# Fitting a helical minibinder to a hydrophobin

The target, class II hydrophobin 1 from Bionectria ochroleuca: LPGGQQSRPYDPCPNNLLSVPQCCDTDALGLVGLGCVAPPNNRPASPRAFADCCHASSRRPKCCAVTTGLEASVLCDDPAGF

The starting binder, 63 residues long: SKEEIQDYYDRLKIAKEELEEELKEIEKNLDSPKARKKAMQLKVAIETSEEMLEVLKEMLESS

Structure prediction before any mutation:
């Protein structure tokens, strides 16, 4: 049992407005991600783990406010630790 | 913060304008399925950006 947790779990998207982790293609036009999918690891342990799971599909990690059904996500920014 | 929300609003407005220009270019030649898929993605992104800009504006006005 975790009795003296001294390290904090990594929260990739700590901003409540941009709270949805995504893996997006390149060419984000400012705050809009295109070619975005849910990360295969939605609880990565570190920024590197987040990036690694997105890189498996040649995508970059982002934190977004809204996702769509056509792989576009809106109001995106870099995750914590990047 | 109100300044952070204002910054996102300003930047998203510019991003939406860029998406509109990209859509205009893509629509010049919709011969391939890839181009048609991209156009649909851009249209949805633009519509969603408009909705989000309205949300951000309401957040700025409700303080």
């Amino acid at each position: 049992l975790p009795g003296g947790q001294q390290s904090r779990p990594y929260d990739p998207c700590p901003n409540n407005l941009l709270s949805v982790p995504q893996c997006c293609d390149t060419d984000a036009l400012g705050l809009v991600g295109l070619g975005c999918v849910a990360p295969p690891n939605n609880r990565p342990a570190s920024p590197r783990a987040f990036a690694d799971c997105c890189h498996a599909s040649s995508r970059r990690p982002k934190c977004c406010a809204v996702t769509t059904g056509l792989e576009a996500s809106v109001l995106c920014d870099d995750p914590a630790g990047f | 913060s109100k300044e952070e929300i204002q910054d996102y609003y300003d930047r998203l407005k510019i991003a939406k304008e860029e998406l509109e220009e990209e859509l205009k270019e893509i629509e010049k030649n919709l011969d391939s399925p890839k181009a048609r898929k991209k156009a649909m993605q851009l249209k949805v992104a633009i519509e969603t950006s408009e909705e989000m800009l309205e949300v951000l504006k309401e957040m700025l006005e409700s303080s």

The site is largely nonpolar. Target strands supply A28, L31, V32, L34, V66, A72 and V74, while target loops add L17, L18, L29, G35, L70 and L75, along with polar N15, T68, E71 and D77. Two binder helices lie against this surface.

All structures and binding effects here are computed, and would need experiments to confirm them. Each variant is made from the incumbent, the best design so far, and its substitutions carry forward only if it takes over. Residues belong to the binder unless marked as the target's.

## 1. Q41→M + M52→I

Q41 touches target L70 and hydrogen-bonds to its backbone, while M52 rests on target V66, V74 and L75. What happens to binding with Q41→M + M52→I?

Predicted binding increases greatly, and this variant becomes the incumbent. M41 trades the hydrogen bond for packing against target L34 and E71, and I52 keeps its predecessor's partners. L19 and L42 also reach target L34, so burying that leucine may explain the gain, though this variant alone cannot separate the substitutions.

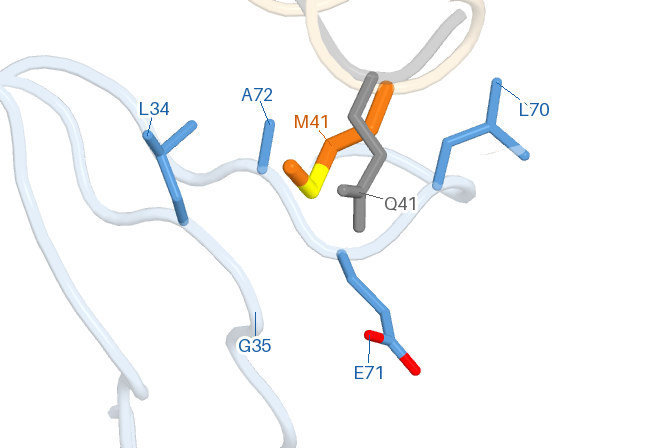
Q41→M, with the old side chain gray, the new one orange, and target L34, G35, L70, E71 and A72 blue. The close-ups each come from a single predicted structure, whose polar contacts are dashed; some don't hold up in repeat predictions, and the text doesn't count them.

## 2. V44→H + S49→M

V44 sits against target T68 and L70, and S49 grazes target V32 and V74. Is binding stronger or weaker with V44→H + S49→M?

Much weaker, by prediction, with no reliable bound arrangement. Both side chains grow, which may crowd helix 2 off the target.

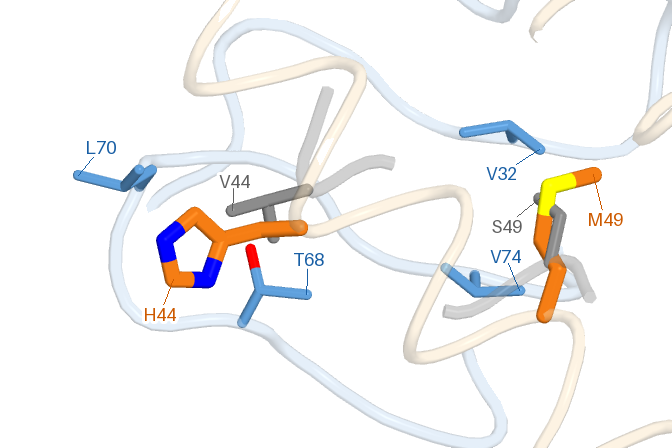
V44→H + S49→M beside target V32, T68, L70 and V74.

## 3. M41→H + T48→R

M41 contacts target L34 and E71, and T48 meets target V66, T68 and V74. How is binding affected by M41→H + T48→R?

Very negatively in the prediction, which leaves the binder's placement uncertain. A long, charged arginine probably fits poorly between valines, and histidine is more polar than the methionine it replaces.

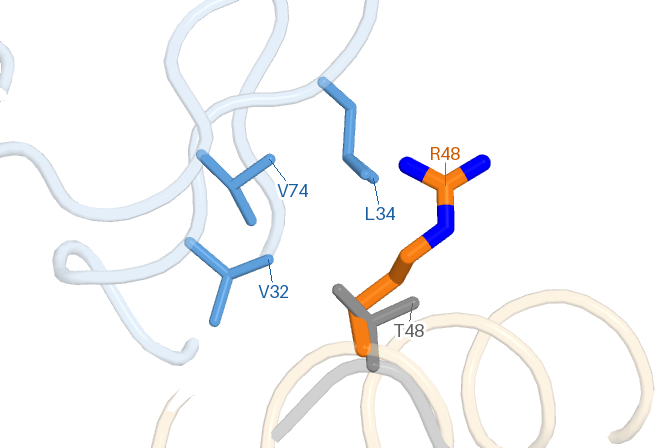
T48→R with target V32, L34 and V74, the old binder overlaid on the new pose.

## 4. M41→Q + I52→F

M41 lies against target L34 and E71, and I52 against target V66, V74 and L75. What does M41→Q + I52→F do to binding?

Computed binding drops sharply. Q41 returns to target L70, and F52 reaches target L17 and A65 but leaves target V74. Although K38 gains a salt bridge to target D27, I14 and A15 lose target L29, suggesting a less favorable seating.

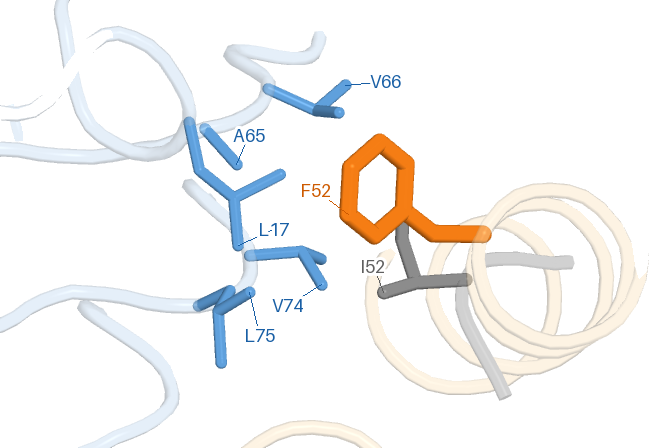
I52→F among target L17, A65, V66, V74 and L75.

## 5. L19→Y + A45→N

On helix 1, L19 covers target A28, V32 and L34; on helix 2, A45 skims target V32, L34, A72 and V74. Does L19→Y + A45→N make binding stronger or weaker?

Far weaker, as modelled, and no trustworthy complex emerges. Extra bulk and polar groups plausibly suit this close, oily patch poorly.

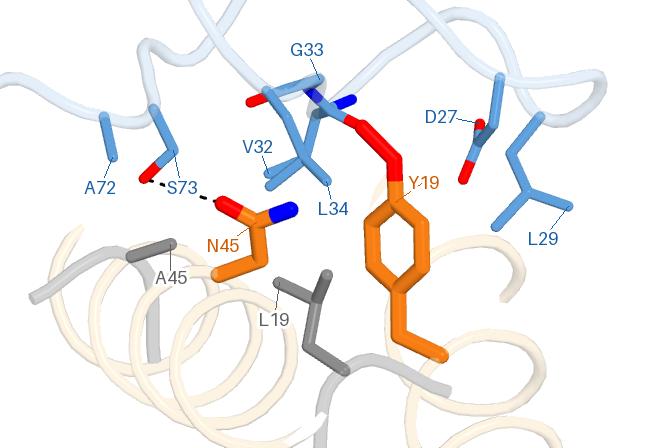
L19→Y + A45→N near target D27, L29, V32, L34 and A72.

## 6. I52→M

I52 touches target V66, V74 and L75. How is binding affected by restoring methionine?

Hardly at all, by prediction, so the incumbent stays. M52 covers the same residues. Because this variant differs from the start only by Q41→M, that substitution evidently accounts for the earlier gain.

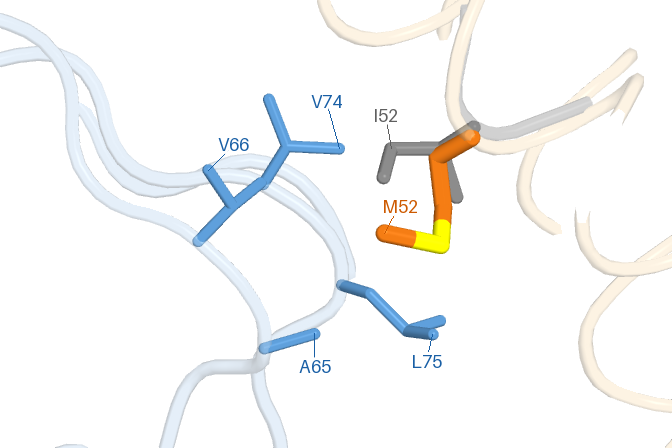
I52→M beside target A65, V66, V74 and L75.

## 7. A15→M + L19→V

A15 nestles against target A28 and L29, and L19 against target A28, V32 and L34. What happens to binding with A15→M + L19→V?

Expected binding decreases steeply, and the binder has no dependable placement. Methionine may overfill the space at 15, or valine may fall short at 19.

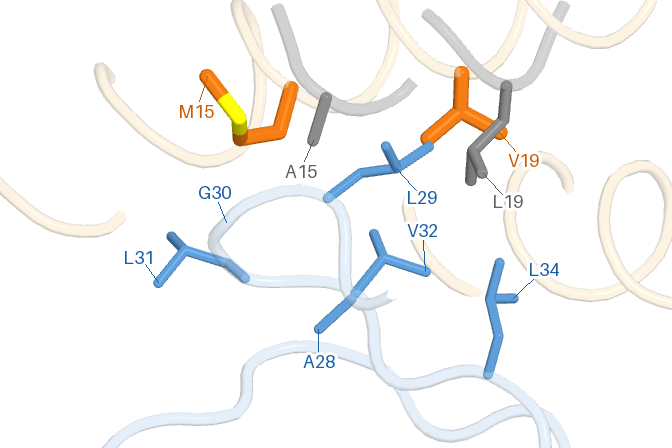
A15→M + L19→V with target A28, L29, L31, V32 and L34.

## 8. A45→L + S49→V

A45 and S49 both brush target V32 and V74, with A45 also near target L34 and A72. Which word fits binding after A45→L + S49→V, stronger or weaker?

Weaker, by a wide predicted margin, with no convincing bound structure. Both newcomers are nonpolar, so the likely trouble is size: light contact need not mean spare room.

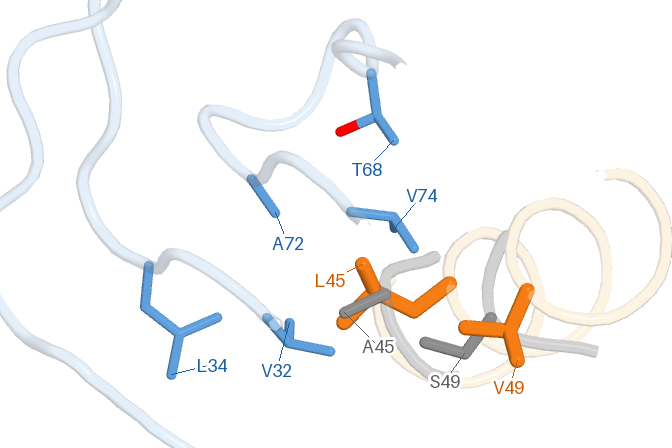
A45→L + S49→V facing target V32, L34, T68, A72 and V74.

## 9. M40→W

M40 makes only glancing contact with target L70. How does binding respond to M40→W?

Negatively, according to the prediction. W40 does settle against target L70, and L56 regains target L75, so the contacts do not explain the decline.

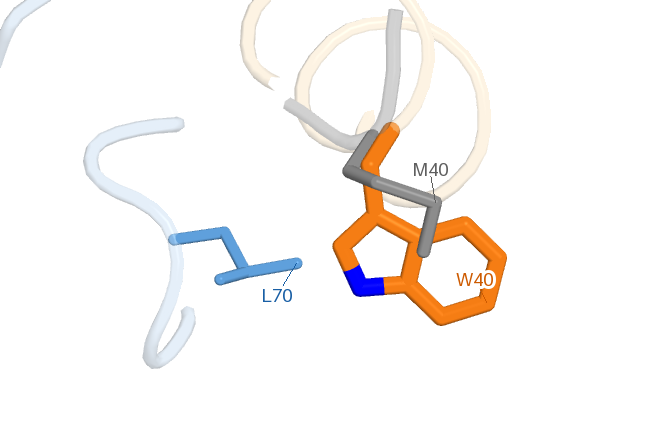
M40→W next to target L70.

## 10. M41→Y + S49→Y

M41 meets target L34 and E71, while S49 just reaches target V32 and V74. What becomes of binding with M41→Y + S49→Y?

Modelled binding falls greatly, leaving the complex ill defined. Rigid aromatic rings may hold helix 2 too far from the surface.

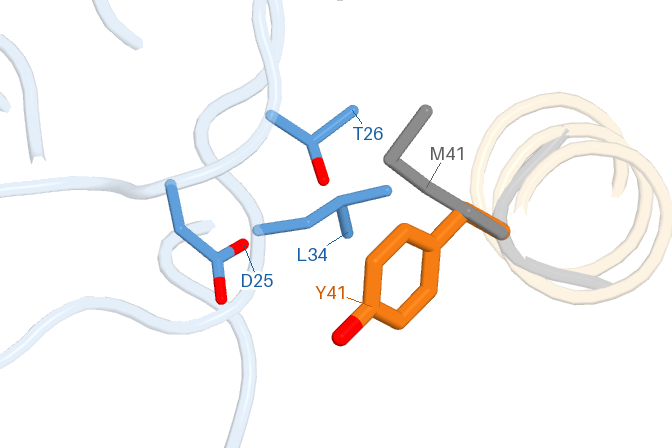
M41→Y with target D25, T26 and L34, the old binder superimposed on the new pose.

## 11. R11→V + I52→F

R11 leans on target L31, and I52 on target V66, V74 and L75. Is binding stronger or weaker with R11→V + I52→F?

Much weaker, as computed, and the new contacts cannot be trusted. Valine may lack the reach of arginine's nonpolar stem. F52 again appears in a poor variant, but again with a companion substitution.

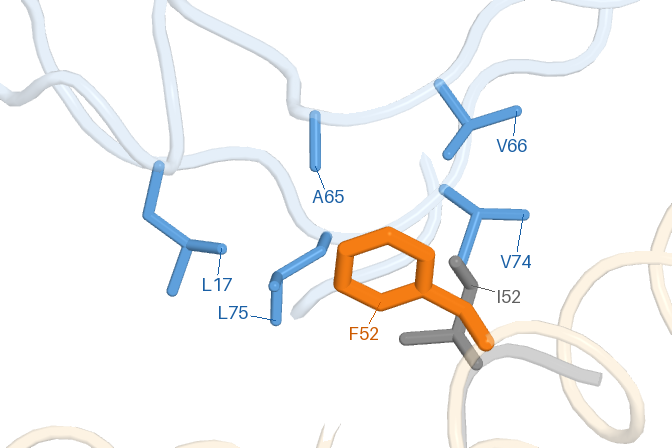
I52→F near target L17, A65, V66, V74 and L75.

## 12. I14→L + M41→Q

I14 touches target L29, and M41 touches target L34 and E71. How is binding affected by I14→L + M41→Q?

The predicted effect is strongly negative. L14 makes no lasting contact, and A15 loses target A28 and L29. Q41 touches target L34 and hydrogen-bonds to the backbone of target L70, but its amide is probably a poorer cover for leucine than methionine is.

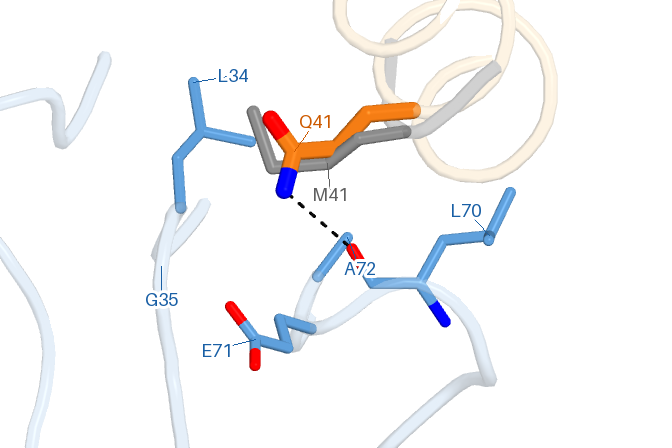
M41→Q among target L34, G35, L70, E71 and A72.

## 13. T48→F

T48 sits amid target V66, T68 and V74. What happens to binding when it becomes phenylalanine?

Predicted binding decreases greatly. F48 keeps those partners and K37 gains a salt bridge to target E71, but L19 and L42 lose target L34, and V44 loses target T68. The ring seems to wedge its neighbors away.

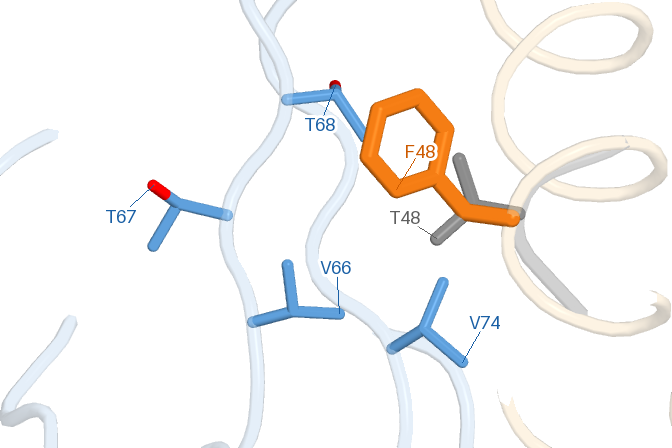
T48→F against target V66, T67, T68 and V74.

## 14. E18→Y

E18, on helix 1, rests against target L29. Does E18→Y make binding stronger or weaker?

Stronger, by prediction, and this variant becomes the incumbent. Y18 lies on target A28, and M40 now engages target L70. An aromatic ring probably suits this nonpolar edge better than a charged carboxylate.

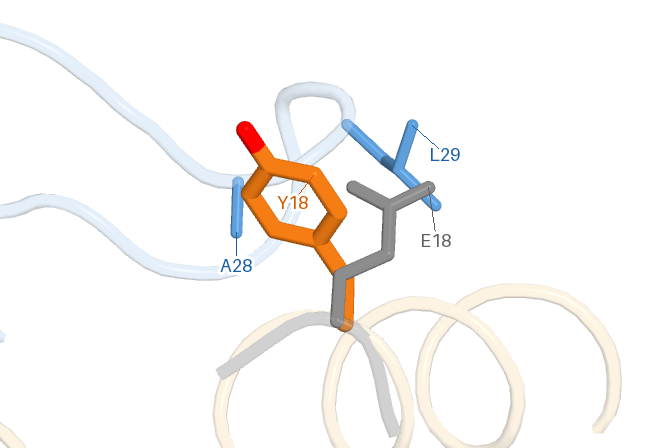
E18→Y beside target A28 and L29.

## 15. K16→V + M41→Q

K16 has no consistent target partner, whereas M41 has target L34 and E71. How does K16→V + M41→Q affect binding?

Very negatively, as modelled. Q41 recovers its hydrogen bond, but A15 and Y18 leave target A28, and L19 leaves target L34. Losing methionine is the likelier cause, since V16 also stays clear of the target.

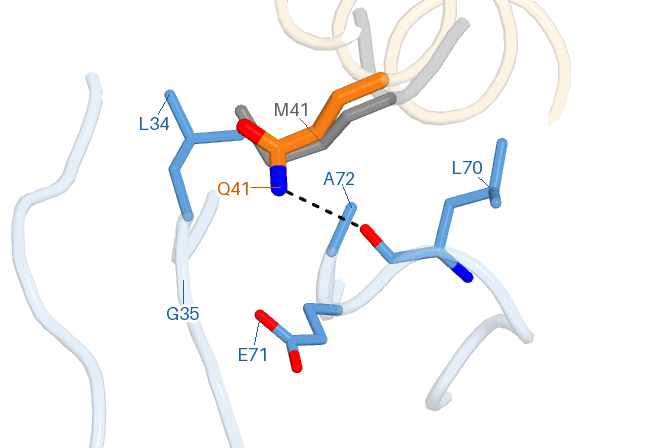
M41→Q with target L34, G35, L70, E71 and A72.

## 16. D7→N + I14→L

D7 makes no persistent contact, and I14 meets target L29. What happens to binding with D7→N + I14→L?

Computed binding increases slightly, and both substitutions pass into the new incumbent. N7 remains off the interface and L14 merely grazes target L29, so the contacts offer no clear explanation.

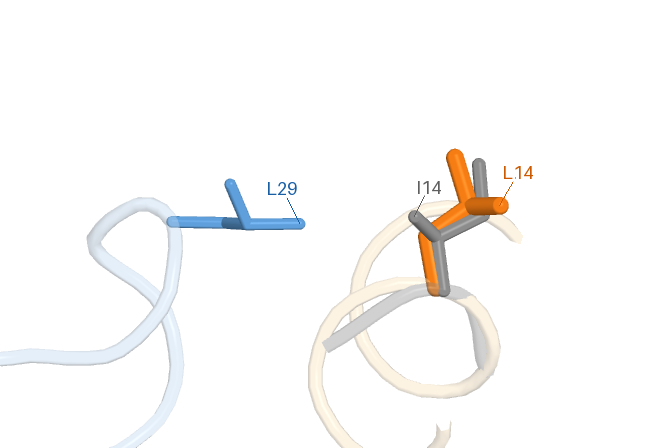
I14→L near target L29.

## 17. M41→L + T48→S

M41 contacts target L34 and E71, and T48 contacts target V66, T68 and V74. Is binding stronger or weaker after M41→L + T48→S?

Far weaker, the prediction says. L41 touches target L34 and A72, S48 scarcely reaches threonine's partners, and L19 loses target L34. Either the missing threonine methyl or leucine's shorter, branched shape could loosen the fit.

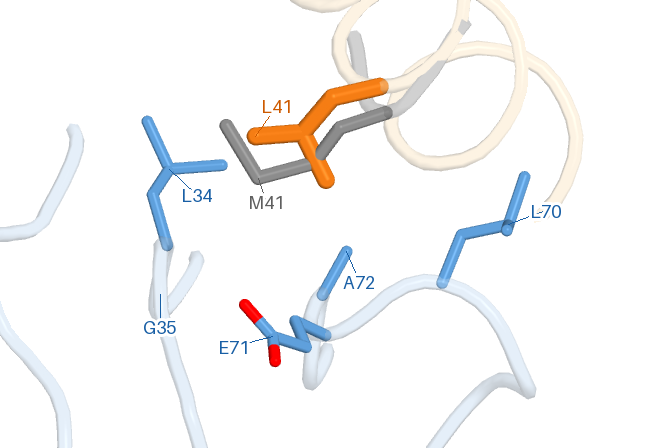
M41→L among target L34, G35, L70, E71 and A72.

## 18. I52→M

I52 still covers target V66, V74 and L75. How is binding affected by I52→M in this incumbent?

Predicted binding is about equal, and the incumbent keeps I52. M52 lets go of target V74 but holds the others, suggesting that either aliphatic side chain suffices.

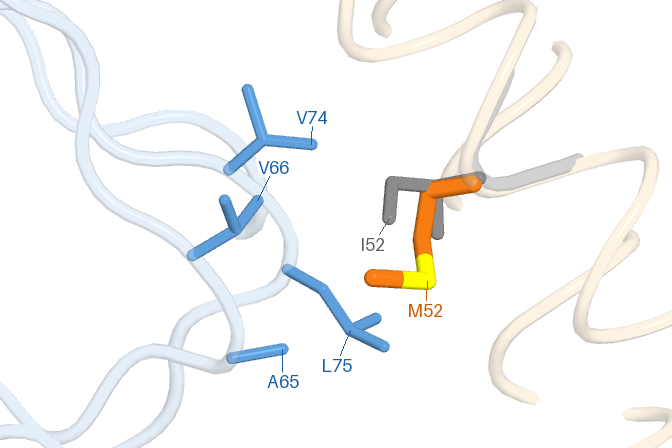
I52→M with target A65, V66, V74 and L75.

## What this target wants

The best design overall is variant 16: SKEEIQNYYDRLKLAKEYLEEELKEIEKNLDSPKARKKAMMLKVAIETSEEILEVLKEMLESS

It carries D7→N + I14→L + E18→Y + Q41→M + M52→I and is predicted to bind far better than the start, with a confidently modelled interface.

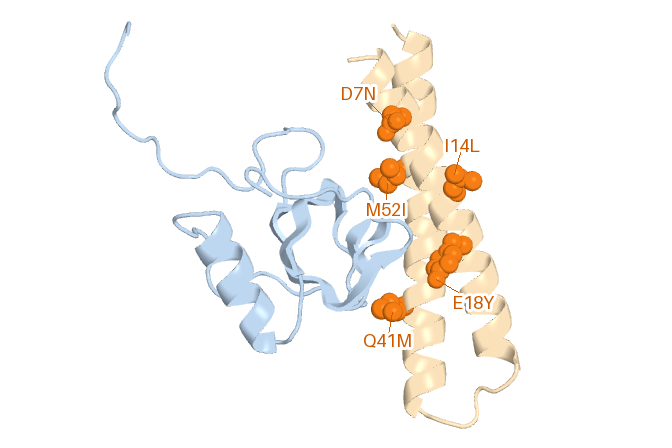
The final complex, with the target pale blue, the binder pale orange, and side chains that differ from the start as orange spheres.

The predictions favor a closely fitted, mostly nonpolar face. On helix 2, the clearest preference is flexible methionine at 41, against target L34 and E71, even at the cost of a hydrogen bond. Compact V44 and T48 cover the area around target T68, and position 52 accepts isoleucine or methionine.

On helix 1, the predictions favor tyrosine over glutamate at 18, beside small A15 and aliphatic L19 around target A28. Y8 covers target L17, L18 and L75 and hydrogen-bonds to target D77, E4 hydrogen-bonds to target N15, and R11 touches target L31. L12 and helix 2's L56 add packing, though none of these supporting positions is varied alone.

The predictions argue against phenylalanine at 48, tryptophan at 40 and glutamine at 41. On the less certain evidence of paired substitutions, they also discourage enlarging 15, 44, 45 or 49, shrinking 48, replacing L19 with valine or tyrosine, and placing phenylalanine at 52. On this oily surface, fit appears to matter more than added hydrophobic bulk.